Engineer: A lone tryptophan marks the site on our target, a bacterial Rrf2 family transcriptional regulator. The target's sequence is: MHLGISRKTELALKAISVLSSTAAGQSVPGRELAEQIGTTTRFLPQVMKPLVNHKYATSSPGPSGGYRLAIDLIDTTLLQVIEAIEGPFDLGKCISTGGPCPDQASCALHIPWTRAKTAVLTELGSVMLDVMYQSSESEG

The starting design, a 65-residue minibinder, is: SAQRDVYFYHAALAVIRTSDKNGESMSEARFLAKMAITEKGGTDDEFERQFKLARAQFEREKAAQ

Computed backbone of the complex, before any changes:
Amino acid sequence: MHLGISRKTELALKAISVLSSTAAGQSVPGRELAEQIGTTTRFLPQVMKPLVNHKYATSSPGPSGGYRLAIDLIDTTLLQVIEAIEGPFDLGKCISTGGPCPDQASCALHIPWTRAKTAVLTELGSVMLDVMYQSSESEG
Amino acid sequence: SAQRDVYFYHAALAVIRTSDKNGESMSEARFLAKMAITEKGGTDDEFERQFKLARAQFEREKAAQ
């Protein structure tokens, strides 16, 4: 419903960062990836499945299997990753009800709410992952 | 998390900019940004910190015009 960023999305962004730091063509084993992003080997597939389904990562099965990045950080936006995990944003949801707005013409919040959501989506669609990770690195 | 900080910052800045263009107050922008970014509208210290940074950036942009 909202444009919020879930724990699953946070973990997905961390996973992409870890995979991007790995030498080209090399996979990261699932156990190692789970450890580096701060999750369990049981939960990791729930994070990675949407990324693999959207072709942002690939997985190799078997005991020596793992995950590999399948995108360029300069060509992939923050919005693309969020939507892969959270699903497409619903701009029509009412701020007060969480569902379709019952009367758009009489809802004083409908226009400013829709405008705010659109502005957020536009901004997230302009933030490339390489730039986002540079901001995170400057904190450390 | 650092990823959530970047998300909150960019989202807040986008709302502040569009609210200013449309004559909305900073209080209205804050409310709209909080609702757009956080679930259920609760107070979030991470959001508040990033909103202050986004507001400061916007004020610097406006002063440079």

Analyst: That is target Trp113, against which the binder's second helix sets Leu32, Met35 and Ala36. The binder's first helix runs from target Leu13 and Ile5 past Glu123 to Arg115. All structures and outcomes here are computed predictions, untested by experiment.

Engineer: With H10R and K40Q together, does the binder attach better?

Analyst: No, it is predicted to attach far less well. Binder His10, in the first helix, hydrogen-bonds to target Glu123, while binder Lys40, in a loop, grazes target His2. The variant has no reliable pose, and neither change can be singled out.

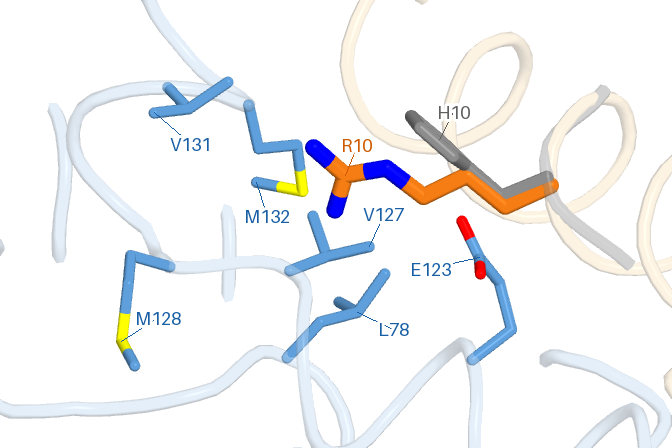
H10R overlaid on the earlier pose near target Glu123 and Val127, with the old side chain gray, the new orange and target residues blue. Each close-up shows one of several predicted models, with close polar atoms joined by dashes; a bond that most other predictions lack is treated as absent in the text.

Engineer: Would Q3K be preferred over the starting design?

Analyst: No, the start is predicted to bind far better. Binder Gln3, early in the first helix, rests on target Leu13 and Lys14. With lysine, no dependable complex emerges, perhaps because the two positive charges repel.

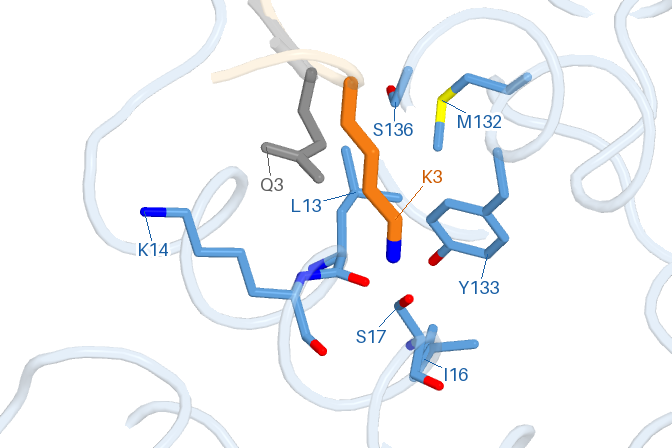
Q3K overlaid on the earlier pose near target Leu13 and Lys14.

Engineer: Is Q3I an upgrade?

Analyst: Yes, a predicted upgrade, and it is carried forward. Isoleucine meets the same target residues, Leu13 and Lys14, but probably suits the leucine and the lysine's hydrocarbon stem better than a polar amide does.

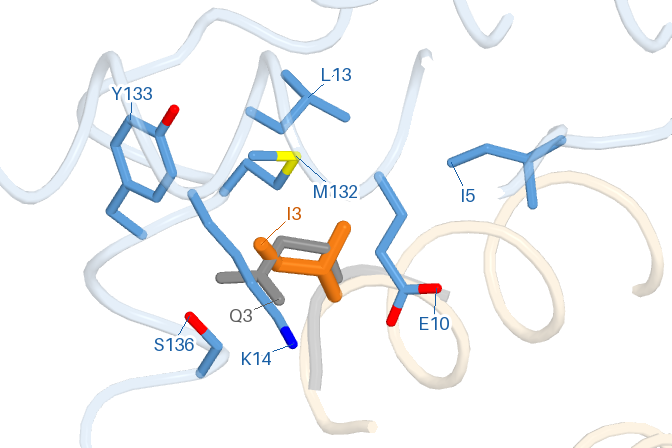
Q3I beside target Leu13, Lys14 and Met132.

Engineer: How does I3R stack up against the best design so far?

Analyst: Far behind in predicted binding, with no settled pose. Like lysine, arginine brings a positive charge toward target Lys14, and it presumably sacrifices the nonpolar fit against Leu13.

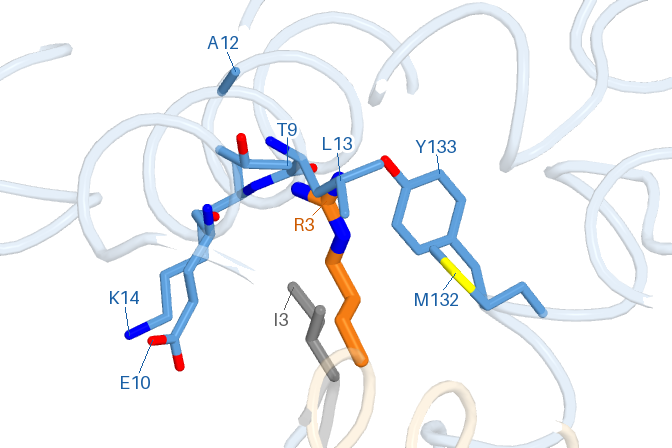
I3R overlaid on the earlier pose near target Leu13 and Lys14.

Engineer: What happens to affinity with L32Q?

Analyst: Predicted affinity falls sharply. Binder Leu32 nestles against target Pro112, Trp113 and Ala116, and the variant cannot be placed reliably. Burying an amide on that nonpolar patch likely costs hydrogen bonds to water without replacing them.

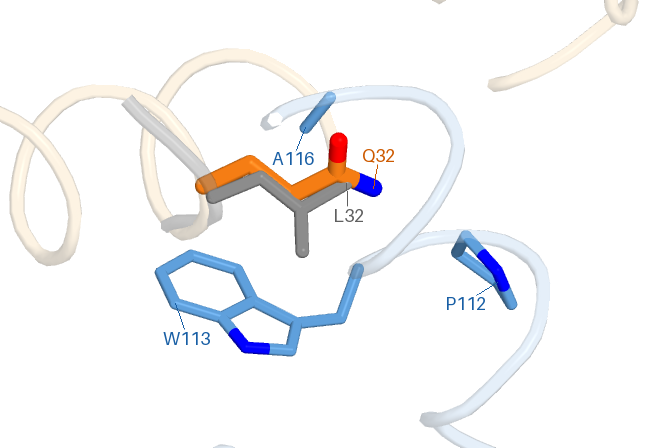
L32Q overlaid on the earlier pose near target Pro112, Trp113 and Ala116.

Engineer: Does H10R alone make the binder attach better?

Analyst: No, it is predicted to attach about as before, so His10 stays. Arginine still lies against target Glu123 and Val127, trading the hydrogen bond to Glu123 for a salt bridge. That casts suspicion on K40Q in the earlier pair, although that variant also lacks binder Ile3.

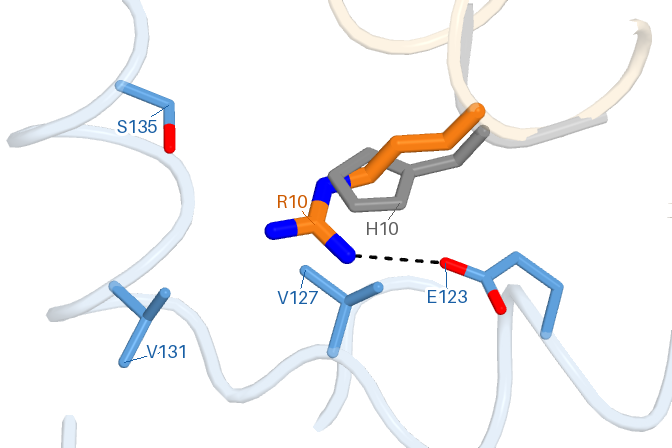
H10R beside target Glu123 and Val127.

Engineer: Would a variant with V15P and E39R be preferred?

Analyst: No, the best design so far is expected to bind far better. Binder Val15 touches target Ala116, and binder Glu39, in the loop, hydrogen-bonds to target His2. The variant lacks a trustworthy pose. Proline may disrupt the first helix, but the charge reversal could also matter.

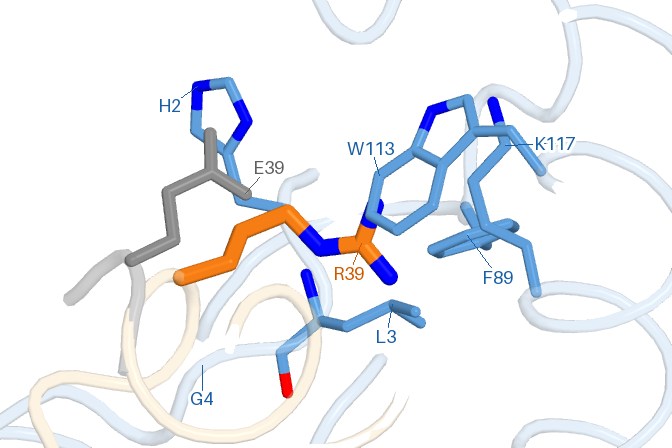
E39R overlaid on the earlier pose near target His2 and Trp113.

Engineer: Is A14K an upgrade?

Analyst: No, a large predicted downgrade, leaving no clear pose. Binder Ala14 sits where the first helix meets target Ala119 and Glu123. Lysine might seem a partner for that glutamate, but there is probably too little room.

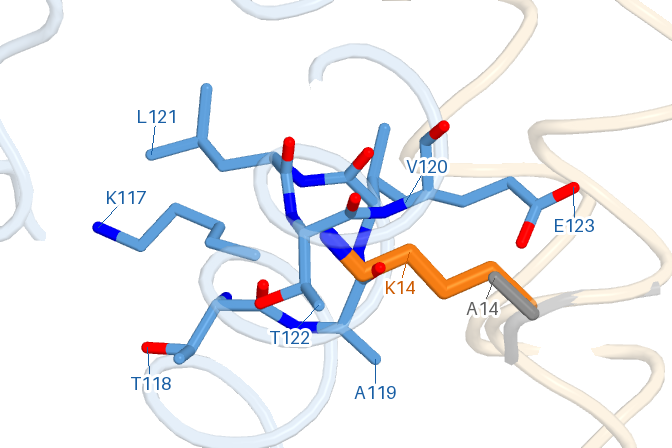
A14K overlaid on the earlier pose near target Ala119 and Glu123.

Engineer: How does K40L compare with the best design so far?

Analyst: Behind it in modelled binding. Binder Lys40 leans on target His2 and Gly4, whereas Leu40 makes a backbone hydrogen bond with target Ile5. Binder Glu39 gains contact with target Trp113, and binder Tyr7 loses target Gly4. This suggests an unhelpful rearrangement around the target's N-terminus.

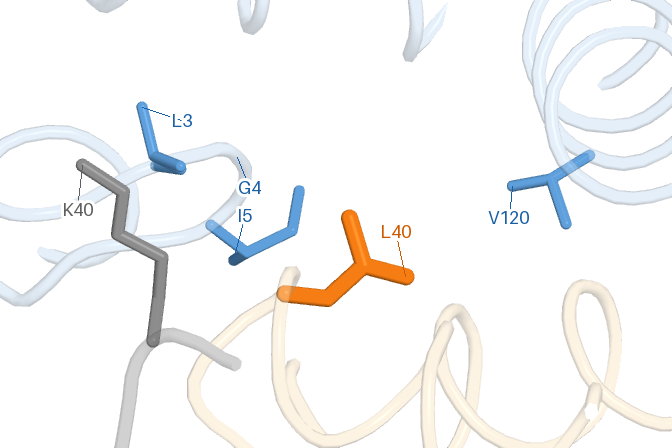
K40L near target Gly4 and Ile5, with the old binder overlaid on the new pose.

Engineer: What do R17Y and K40N together do to affinity?

Analyst: Computed affinity drops steeply. Binder Arg17, in the first helix, forms a salt bridge with target Glu123, while tyrosine finds no lasting contact. Binder Asn40 leaves target His2 and hydrogen-bonds to the backbone of Leu3 and Gly4. The lost bridge may matter, but the effects cannot be separated.

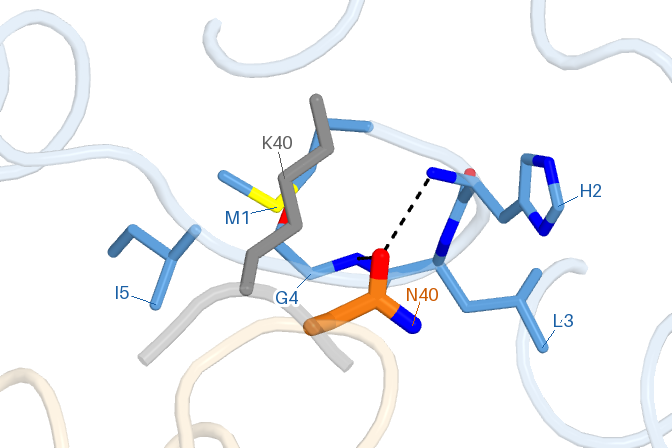
K40N beside target His2, Leu3 and Gly4.

Engineer: Does the binder attach better after Y7W?

Analyst: No, it is predicted to attach less well. Binder Tyr7, in the first helix, hydrogen-bonds to the backbone of target Leu3 and contacts Gly4, Ile5, Ile82 and Leu124. Tryptophan loses that bond and exchanges target Gly4 and Ile82 for packing against Leu3 and Val120. Its larger ring may fit awkwardly.

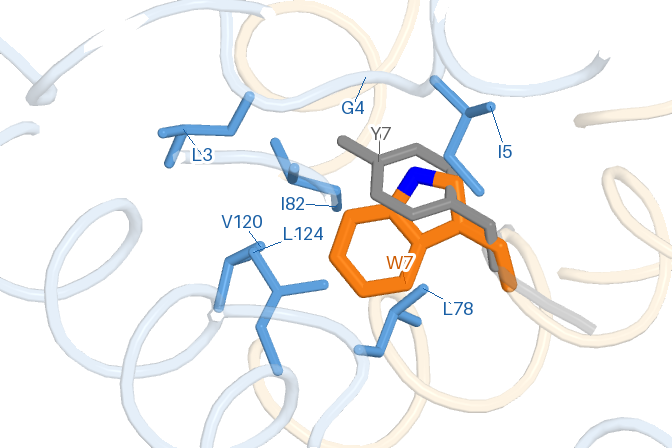
Y7W among target Leu3, Ile5, Ile82, Val120 and Leu124.

Engineer: Would V6F be preferred?

Analyst: No, neither is predicted to bind better, so Val6 stays in the first helix. Phenylalanine keeps target Met132 and Ser135 and reaches Val127 instead of Ser136. Meanwhile binder His10 loses target Val127, and binder Tyr7 loses target Ile82, so gains and losses may cancel.

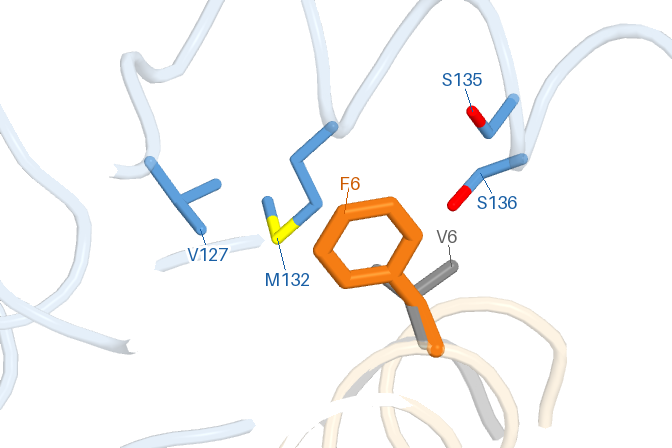
V6F beside target Val127, Met132, Ser135 and Ser136.

Engineer: Is T18H an upgrade?

Analyst: No, a large predicted downgrade. Binder Thr18, late in the first helix, touches target Ala119. Histidine keeps that contact and adds target Arg115, so the contacts alone don't explain the loss.

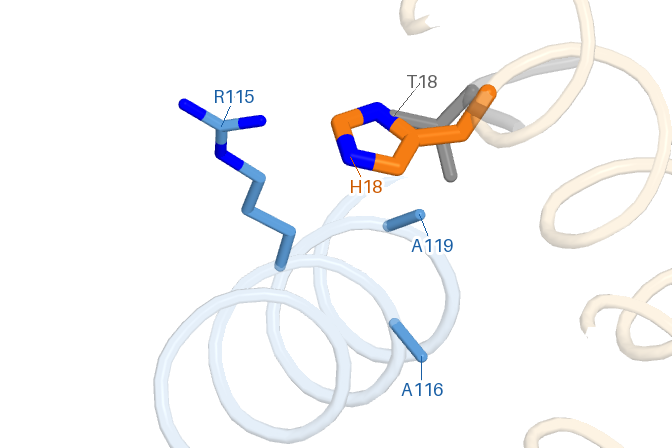
T18H beside target Arg115 and Ala119.

Engineer: How does E39N stack up?

Analyst: Roughly level in predicted binding, and it is not kept. Binder Glu39 hydrogen-bonds to target His2, which asparagine only brushes. That bond apparently contributes little.

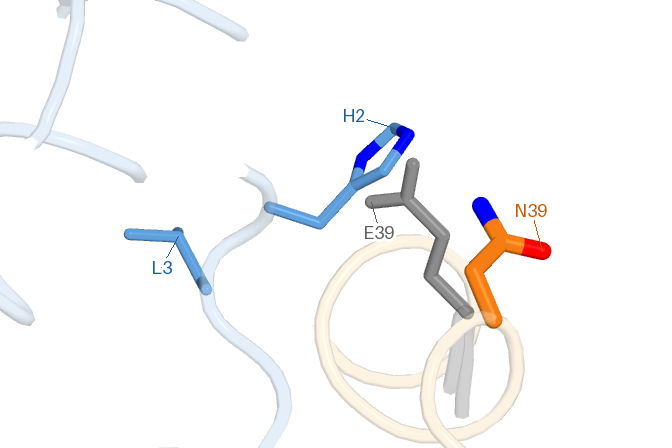
E39N beside target His2 and Leu3.

Engineer: What happens to affinity with T18Q?

Analyst: Predicted affinity falls. Glutamine also adds target Arg115 to the Ala119 contact, while binder Tyr7 loses target Gly4. Since both larger replacements fare worse, compact threonine may simply fit this spot better.

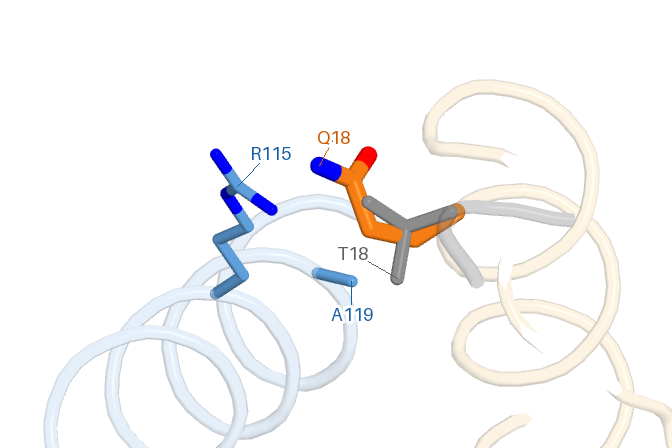
T18Q beside target Arg115 and Ala119.

Engineer: With Y7I and H10R together, does the binder attach better?

Analyst: Yes, it is predicted to attach better, and both changes are carried forward. Binder Ile7 gives up tyrosine's hydrogen bond and sits against target Ile5 and Leu78, while binder Arg10 forms a salt bridge with target Glu123. Binder Ile3, Phe8 and Thr18 gain target Met132, Ile5 and Arg115 respectively, and binder Val6 and Glu39 lose target Met132 and His2. Since H10R alone is neutral, the gain plausibly comes from a better fit of Ile7, by itself or with Arg10.

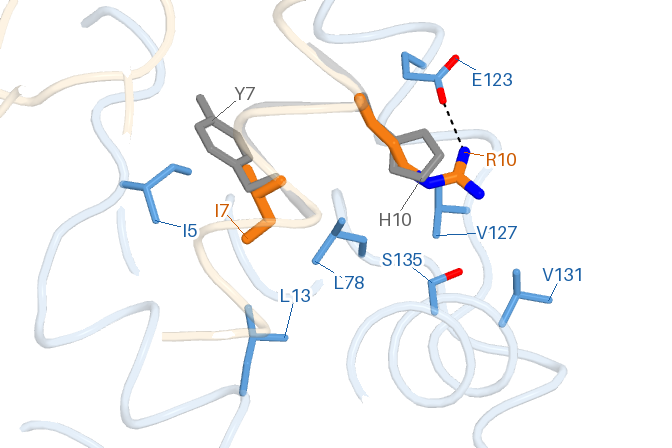
Y7I and H10R near target Ile5, Leu78, Glu123 and Val127.

Engineer: Would a variant with I3A and I7V be preferred?

Analyst: No, the best design so far is predicted to bind far better. Both changes trim nonpolar side chains, one facing target Leu13, Lys14 and Met132, the other Ile5 and Leu78. No convincing pose remains, possibly because those surfaces are left underfilled, though neither change is isolated.

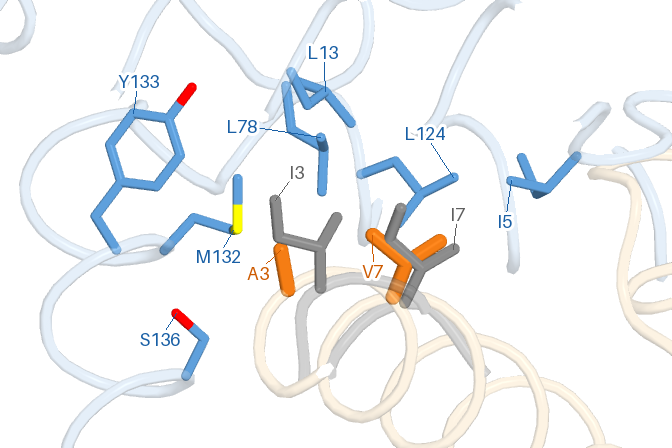
I3A and I7V overlaid on the earlier pose near target Ile5, Leu13, Leu78 and Met132.

Engineer: Which design comes out best overall?

Analyst: The one carrying Q3I, Y7I and H10R, which has a confidently modelled interface and is predicted to bind far better than the start. Its sequence is: SAIRDVIFYRAALAVIRTSDKNGESMSEARFLAKMAITEKGGTDDEFERQFKLARAQFEREKAAQ

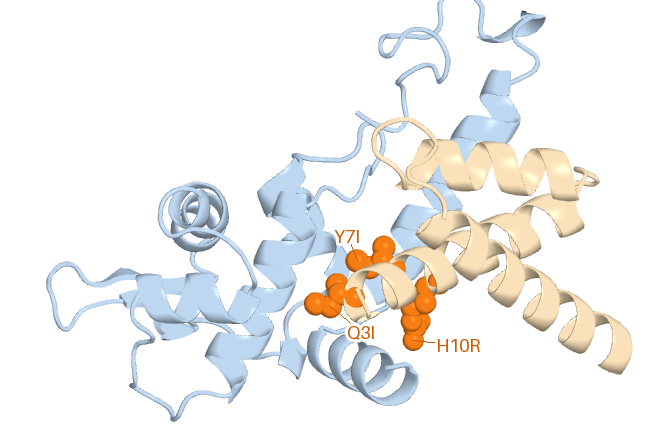
The whole final complex, with the target pale blue, the binder pale orange and side chains that differ from the start as orange spheres.

Engineer: So what does this target want from a binder?

Analyst: The predictions favor medium-sized aliphatic side chains at three binder positions: Ile3 against target Leu13, Lys14 and Met132, Ile7 against target Ile5 and Leu78, and Leu32 against the patch around target Trp113. Facing target Ala119, they favor compact residues, binder Ala14 and Thr18. Target Glu123 pairs with either histidine or arginine at binder position 10, and binder Arg17 seems worth keeping, though that evidence comes from a double change. Binder positions 6 and 39 each tolerate the one replacement tried alone.

Within the binder, the predictions argue against positive charge at 3, a polar amide at 32, tryptophan at 7, longer side chains at 14 and 18, leucine at 40, and shrinking 3 and 7 together. Proline inside the first helix is suspect too. Overall, they favor side chains matched to the local space and polarity over ones that merely add contacts.